# Side-chain swaps in a minibinder against an Aplysia Fc receptor-like protein

Target, the low affinity immunoglobulin epsilon Fc receptor-like protein of Aplysia californica (possibly a single domain of it): MTHIFFLLIPGSTSSVDNCPSKLPRDKFLQYFQGICYEFAVTTYRHFYTATRECSQKGGLLALIKSEEINSFIQTELHDTYNERYDTWIGLDDANGEKKFTWADGSDVKYENWAPNEGERFHAGIDACATIDPVNGTWIDYPCKGYRFEEVKPYICQFNVIQPSTTQAPNTQAPTTEELTVRMVT

Starting minibinder, 69 residues: QELTEEEYEDVMTALINQGHEAYAQLVAAGAEDPLGEFETALREVLREYFGDDEELFESVLRKLKKLIQ

The two are predicted to dock like this:
Amino acid sequence: MTHIFFLLIPGSTSSVDNCPSKLPRDKFLQYFQGICYEFAVTTYRHFYTATRECSQKGGLLALIKSEEINSFIQTELHDTYNERYDTWIGLDDANGEKKFTWADGSDVKYENWAPNEGERFHAGIDACATIDPVNGTWIDYPCKGYRFEEVKPYICQFNVIQPSTTQAPNTQAPTTEELTVRMVT
Amino acid sequence: QELTEEEYEDVMTALINQGHEAYAQLVAAGAEDPLGEFETALREVLREYFGDDEELFESVLRKLKKLIQ
């Protein structure tokens, strides 16, 4: 059996150096097109809980505003993480205007609904969107399932950190030249 | 006893993750009906934690079986 087919993609990890420092640098943190994505594929939450967990880390549920982002997310879910559950994304219609909006408040322009999906808000129910890892299409669910039924994996996204932001000094042993920039901890 | 929403989410997270491992172990051990043995064990666990909530059991079972197939 050839177990070595699942290579890490080291080049992507260098890009994650610009992601918020409190995010674990593990296999669930990815970088794509200037945005950091955390794939919460081992944690199952209702939509509003997933929204809160992303927000508590300083991010949002994923905003899929282009076909390229959609393909990236679908491919990682399916091929990297072997996820088969529909996965929460940052799109819902709970604003009372009978339309889906992204978690950043923007309107939907790119969309990839599965056939007959994306219309649950017409039934007077708050609807929340998922991405299907198998084919990348979107499926909507009631945001609040019957009792506790609708637990799903989710994806957070985060803006990159600006390099000019001052951070706490590293406690690792510095080189000789690093000593001159060492500040009080 | 009734679970809070957060307790339910944590229990479901554990069951889904442990279910992946348990099924893989049944297959590796050469079980003749790994899915059937998995279902039997899951029913016992769910009954101990959730009592006779058959609707919850069927929902959980459906999710886990979809994942491992």
């Amino acid at each position: 059996m050839t177990h070595i087919f699942f290579l890490l993609i080291p080049g992507s990890t260098s890009s994650v150096d610009n992601c918020p420092s409190k995010l674990p640098r593990d296999k669930f943190l990815q970088y794509f097109q200037g945005i950091c994505y955390e794939f919460a594929v081992t944690t199952y939450r209702h939509f509003y809980t997933a929204t809160r967990e992303c927000s508590q880390k300083g991010g949002l549920l994923a905003l899929i505003k282009s076909e390229e982002i959609n393909s990236f997310i679908q491919t990682e879910l399916h091929d990297t993480y072997n996820e088969r559950y529909d996965t929460w994304i940052g799109l819902d219609d709970a604003n009372g205007e009978k339309k889906f909006t992204w978690a950043d408040g923007s309107d939907v322009k790119y969309e990839n609904w599965a056939p007959n999906e994306g219309e649950r808000f017409h039934a007077g129910i708050d609807a929340c969107a998922t991405i299907d890892p198998v084919n990348g299409t979107w499926i909507d669910y009631p945001c609040k399932g019957y009792r506790f039924e609708e637990v799903k994996p989710y994806i957070c996204q985060f803006n990159v950190i600006q390099p000019s932001t001052t951070q706490a000094p590293n406690t690792q042993a510095p080189t000789t030249e690093e000593l001159t920039v060492r500040m009080v901890t | 006893q009734e679970l809070t929403e957060e307790e339910y989410e944590d229990v479901m997270t554990a069951l889904i993750n442990q279910g992946h491992e348990a099924y893989a172990q049944l297959v590796a051990a050469g079980a003749e009906d790994p899915l059937g043995e998995f279902e039997t064990a899951l029913r016992e666990v769910l009954r101990e934690y959730f009592g006779d909530d058959e609707e919850l059991f069927e929902s959980v079972l459906r999710k886990l079986k979809k994942l491992i197939q």

The site comprised a target stretch from T42 to T49, a loop bearing Y85, and a segment from R147 to V151. The binder met it mainly with helix 1, while helix 3 reached the target's R147 and Y85. All structures and binding effects described here were predicted by computation, and none was measured.

Each round applied several swaps to the template, the best design up to that point, and was judged against it. Swaps always name binder residues, and the partners they touch belong to the target.

## The Y85 loop and the contacts around H46

Round 1 introduced E6D/V60L/L67Y/I68N. Of the old residues, only L67, in helix 3, had a steady partner, the target's Y85. Computed binding went up, and this design became the template. D6 formed a salt bridge with R52, Y67 stayed against Y85, and L60 and N68 made no lasting contact. The pose shifted: the binder's H20 now hydrogen-bonded to Y85 and its Y8 met R147, while its M12 left V151. The added polar contacts may explain the gain, though no single swap could be credited.

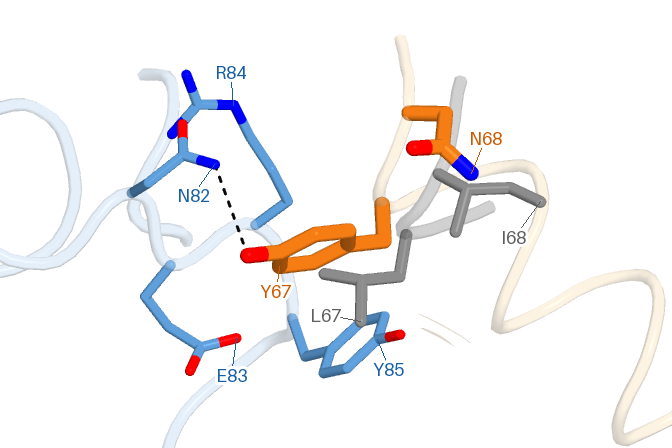
L67Y and I68N near target N82, E83, R84 and Y85, with old side chains in gray, new ones in orange and target residues in blue. Each close-up shows one of several predicted models, with close polar atoms joined by dashes; the discussion ignores those that don't recur across predictions.

Round 2 tested E9W/S59E. E9, in helix 1, had lain against the target's R45, H46 and T49, hydrogen-bonding to the latter two, and S59, in helix 3, had touched F148. The variant was a far poorer predicted binder and was set aside. It could not be placed reliably on the target. A bulky indole may not fit the polar niche of E9, and a glutamate may sit badly beside F148.

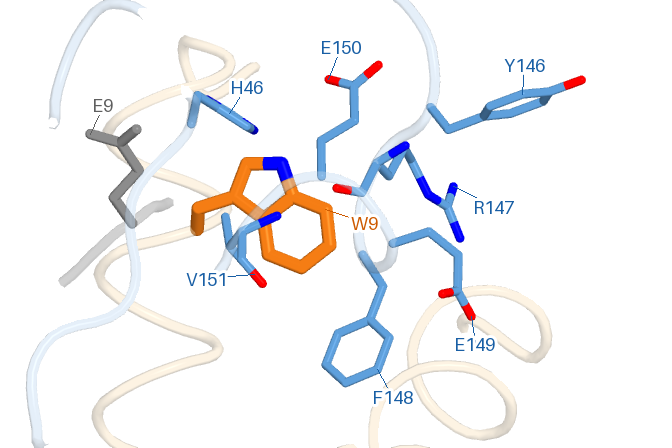
E9W laid onto the template's pose, with target H46 and Y146 through V151.

In round 3, E5L/I16M changed two helix 1 residues. E5 had hydrogen-bonded to the target's H46, and I16 had rested on Y44 and Y85. Computed binding fell steeply. L5 still touched H46 but could not hydrogen-bond to it, and M16 kept only Y44. The binder's H20 also lost Y85, suggesting that the branched isoleucine had helped seat helix 1 against both tyrosines.

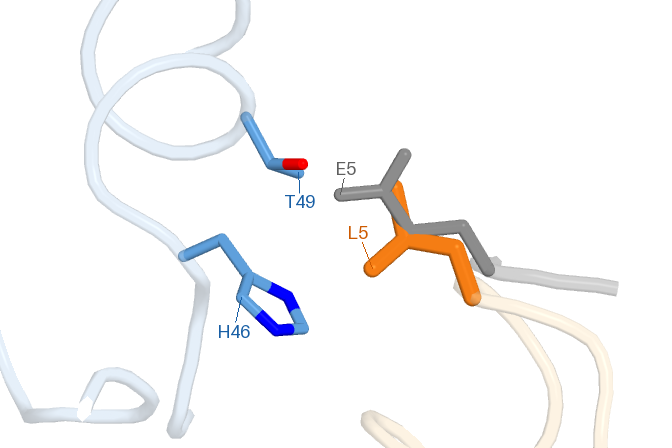
E5L beside target H46 and T49.

## The T42–T49 stretch and the face of helix 3

Round 4 combined E9H/N17W/K63M/Y67S. E9 had held the target's R45, H46 and T49, and N17 the backbone of T42. K63 and Y67 had both leaned on Y85, with K63 also hydrogen-bonding to the V151 backbone. The set was expected to reduce affinity. H9 kept most of the glutamate's contacts, W17 lay on T42 and Y44, M63 reached F148 and E149, and S67 hydrogen-bonded to Y85. However, the hydrogen bonds from position 9 to T49, 17 to T42 and 63 to V151 disappeared, and the binder's E5 replaced D6 at R52. The new contacts apparently did not make up for those losses.

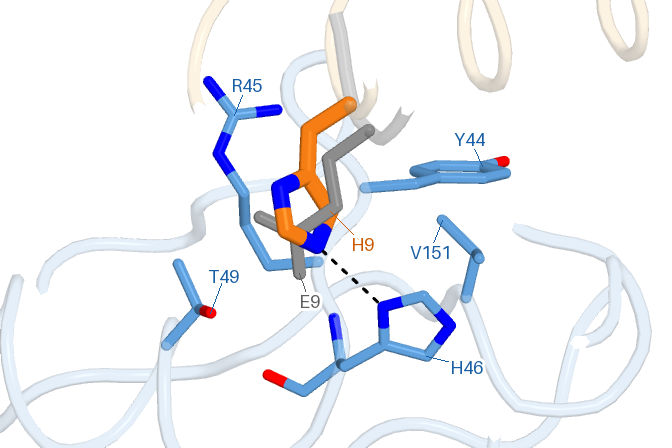
E9H among target Y44, R45, H46, T49 and V151.

D10L/I16T/K63H/Y67W followed in round 5. D10 had formed a salt bridge with the target's R45, and the other three had all touched Y85, with I16 also on Y44 and K63 on the V151 backbone. These swaps were expected to hurt severely. No dependable binding geometry emerged, perhaps because an ion pair was removed while the surface facing Y85 was reshaped.

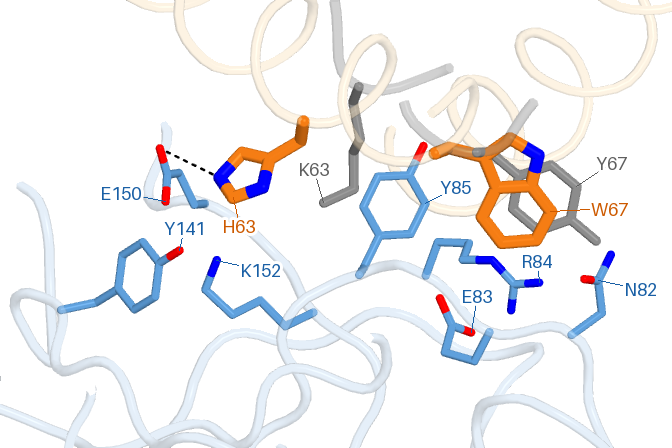
K63H and Y67W with target N82 through Y85, Y141, E150 and K152.

Round 6 made N17Q/L64W. N17 had touched the target's T42 and hydrogen-bonded to its backbone, whereas L64 only grazed Y85. Computed binding dropped sharply. Q17 kept the hydrogen bond but lost the close fit against T42, W64 remained marginal, and the binder's K63 came near the like-charged K152. These modest changes did not account for so large a drop.

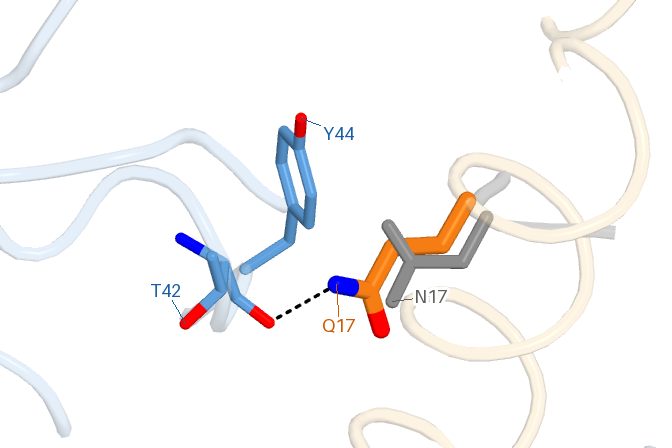
N17Q near target T42 and Y44, with the old binder laid onto the new pose.

Round 7 paired two helix 3 swaps, L60A/K63F. L60 had lacked a steady partner, while K63 had contacted the target's Y85 and V151 backbone. The result was a poorer predicted binder. A60 made no contact, and F63 stayed on Y85 without the hydrogen bond, which a phenyl ring cannot donate. That loss was a plausible cause, although alanine might also have loosened the binder's own core.

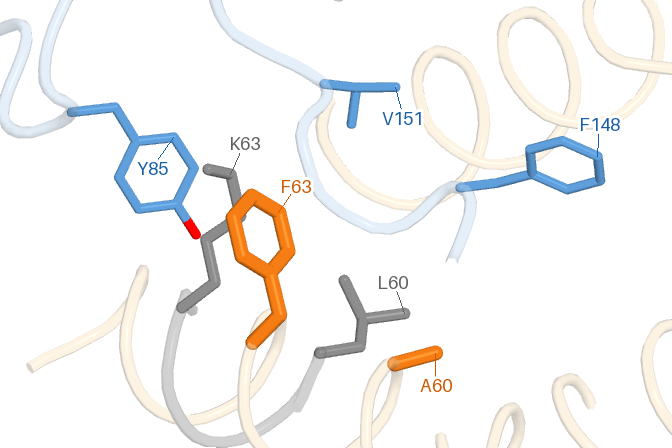
K63F and L60A with target Y85, F148 and V151.

## Around the target's Y146–F148

Round 8 placed Y8R/N17H in helix 1. Y8 had lain against the target's H46 and R147 and hydrogen-bonded to the F148 backbone, and N17 had engaged T42. The pair was expected to enhance affinity and was carried forward. R8 hydrogen-bonded to the Y146 backbone, and H17 kept the T42 bond while adding contact with Y44. Elsewhere, the binder's E9 gained a salt bridge with R45, M12 regained V151 and L15 reached F148. Histidine may suit this spot by offering both a ring and a hydrogen-bonding group, but its share of the gain was not isolated.

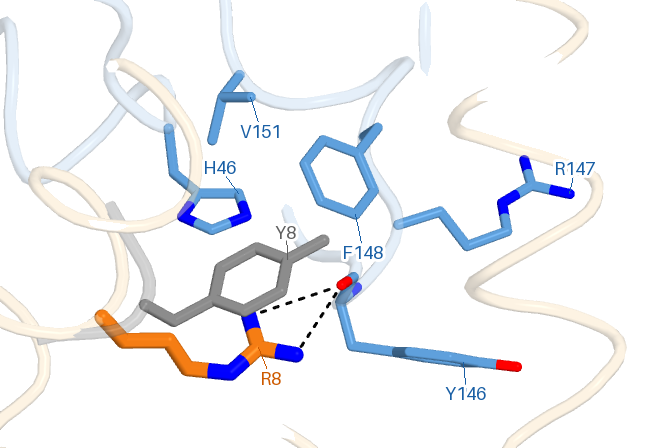
Y8R with target H46, Y146, R147, F148 and V151.

In round 9, V45L/L46H altered helix 2, where V45 had no regular partner and L46 touched the target's F148. Computed binding rose, giving a new template. L45 stayed off the target and the binder's new H46 remained against F148, while its E5 lost the hydrogen bond to the target's H46. The contacts did not explain the improvement, which might reflect better packing within the binder.

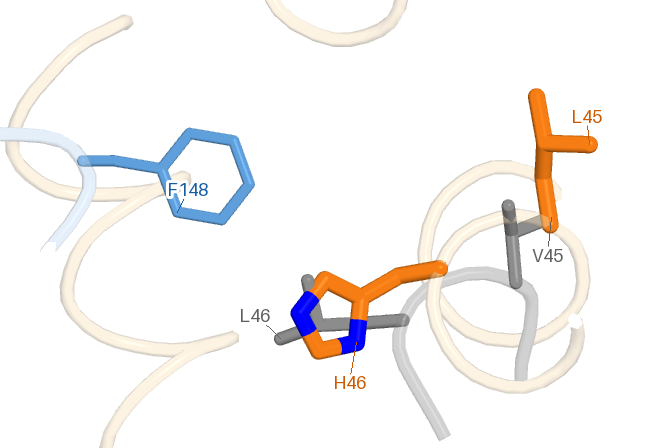
L46H and V45L near target F148.

## Charged residues at the rim

Round 10 tried E5K/D6P near the start of helix 1. E5 had hydrogen-bonded to the target's T49, and D6 had paired with R52 while lying close to the like-charged E53. The swaps were expected to reduce affinity greatly. The binder took a different pose, with K5 paired to D126 but near K98, and P6 out of contact. Losing both acids probably released this end of the helix, and proline may have distorted it.

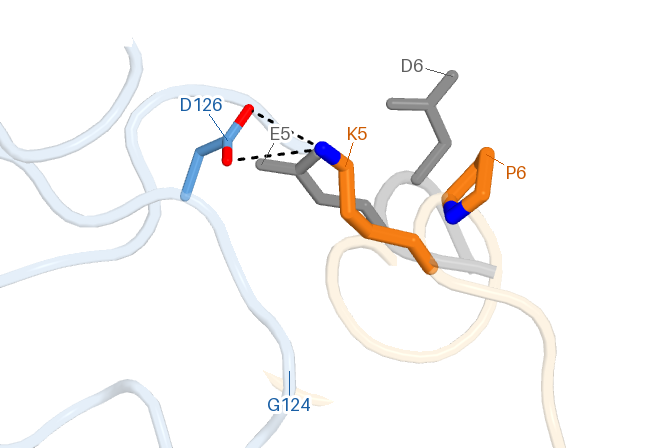
E5K and D6P with target G124 and D126, the old binder laid onto the new pose.

Round 11 brought D10M/F50H. D10 had been salt-bridged to the target's R45, and F50, in helix 2, had only brushed F148. Computed binding went far down, and the variant found no well-defined position. As in round 5, a nonpolar residue at position 10 could not pair with R45, though H50 might also have disturbed the fold.

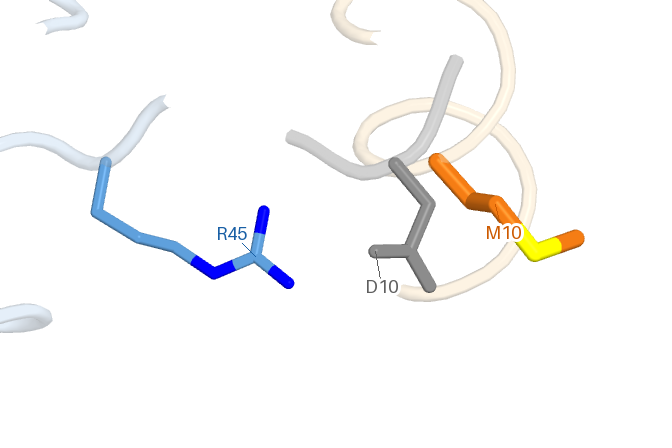
D10M laid onto the template's pose beside target R45.

In round 12, S59Q/R62H changed helix 3. S59 had touched the target's R147 and hydrogen-bonded to the F148 backbone, and R62 had formed a salt bridge with E149 despite lying near R147. This pair was expected to hurt. Q59 reproduced the serine's contacts, but the shorter, mostly neutral H62 lost touch with the target, making the missing salt bridge the likelier cause.

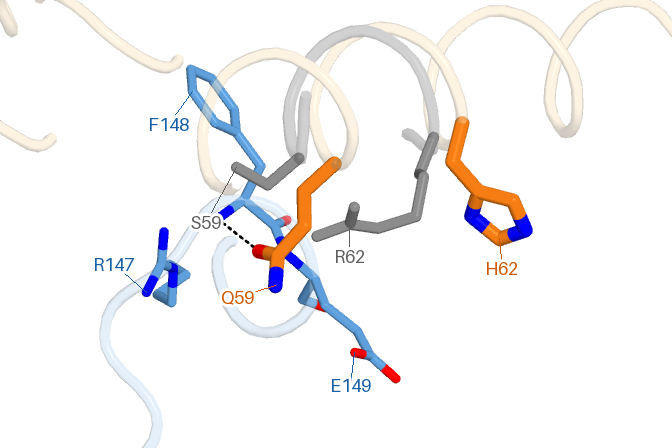
S59Q and R62H with target R147, F148 and E149.

## The aromatic patch and its polar borders

Round 13 assembled I16M/L60A/K63F/Y67R. In this template I16 touched the target's Y44, Y85 and F148, and L60 touched F148. K63 lay on Y85 and F148 and hydrogen-bonded to the F148 and V151 backbones, while Y67 lay on R84 and Y85 and bonded to the N82 backbone. The variant was a much poorer predicted binder. A60 kept F148, and R67 gained a salt bridge with E83 and a hydrogen bond to Y44, but F63 lost the lysine's hydrogen bonds. As in round 3, M16 and the binder's H20 both left Y85, again suggesting a weakened grip on that tyrosine.

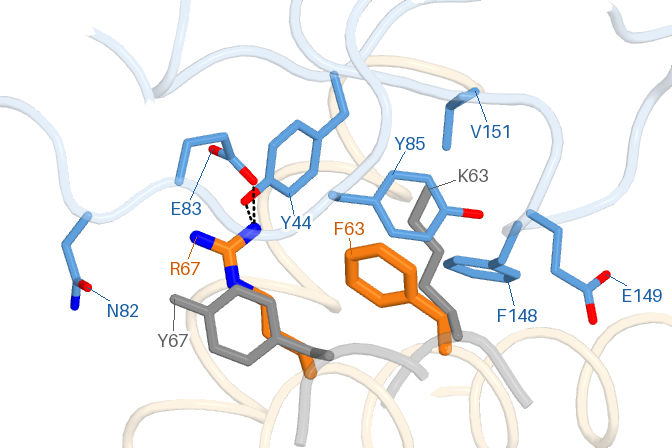
K63F and Y67R with target Y44, N82, E83, Y85, F148, E149 and V151.

Round 14 applied E9D/H17D/S59G/Y67N. E9 had engaged the target's R45, H46 and T49, H17 had met T42 and Y44, S59 had met R147 and F148, and Y67 had lain along the Y85 loop. Computed binding declined heavily, and no trustworthy complex was obtained. Every side chain became smaller, so several anchors may have fallen short together, even with the charge at position 9 preserved.

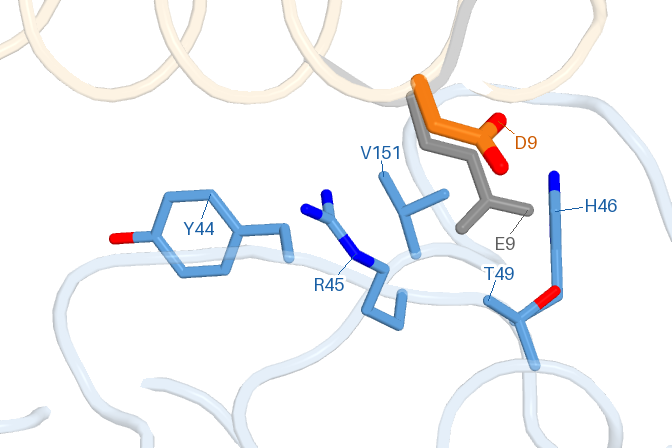
E9D laid onto the template's pose, with target Y44, R45, H46, T49 and V151.

Round 15 examined E9T/S59Y, removing the glutamate that bridged the target's R45 and T49 and the serine beside R147 and F148. A large reduction in affinity was expected. The binder's placement was again uncertain. Threonine lacks the reach and charge of glutamate, and tyrosine may have crowded the space around position 59.

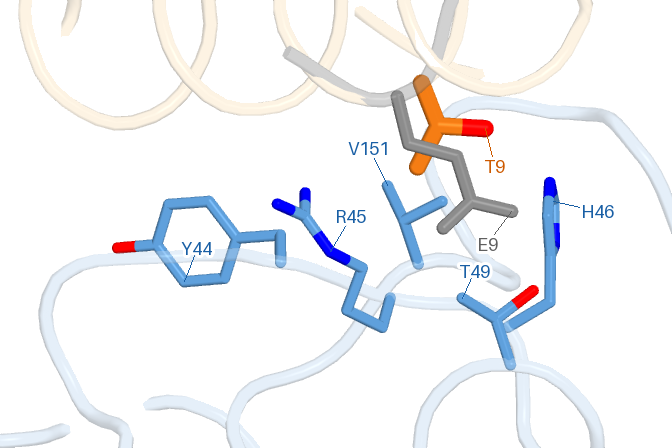
E9T laid onto the template's pose, with target Y44, R45, H46, T49 and V151.

## What this target favors

The best design came from round 9 and carried E6D/Y8R/N17H/V45L/L46H/V60L/L67Y/I68N. It was a far better predicted binder than the start, with a confidently modelled interface.

Final sequence: QELTEDEREDVMTALIHQGHEAYAQLVAAGAEDPLGEFETALRELHREYFGDDEELFESLLRKLKKYNQ

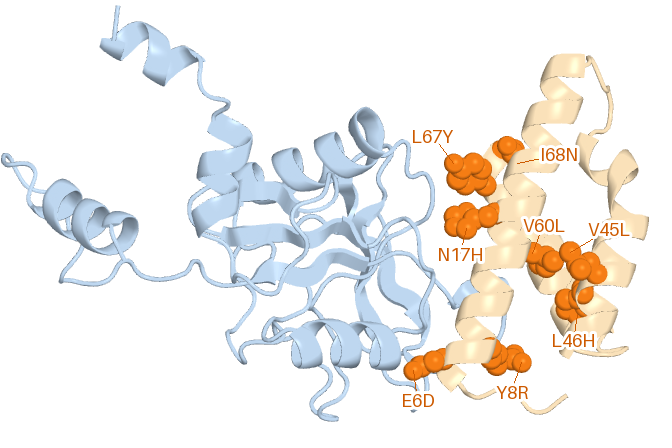
The final complex, with the target pale blue, the binder pale orange and side chains that differ from the start as orange spheres.

The predictions favored an acidic face on binder helix 1, with E5, D6, E9 and D10 meeting the target's T49, R52 and R45. They also favored nonpolar side chains at binder positions 12, 15, 16, 56 and 60 around the target's F148, with the branched I16 also reaching Y44 and Y85. Rings able to hydrogen-bond suited the borders, with the binder's H17 at T42 and its H20 and Y67 at the Y85 loop. The binder's R8, S59 and K63 supplied hydrogen bonds to the target backbone between Y146 and V151, and its R62 paired with E149.

Because swaps always came in groups, these preferences remain inferences. Every variant that replaced the binder's E9, D10, I16 or K63 was a poorer predicted binder. The predictions also argued against stripping the acids from positions 5 and 6, losing the positive charge at 62, or trading backbone hydrogen bonds for nonpolar bulk.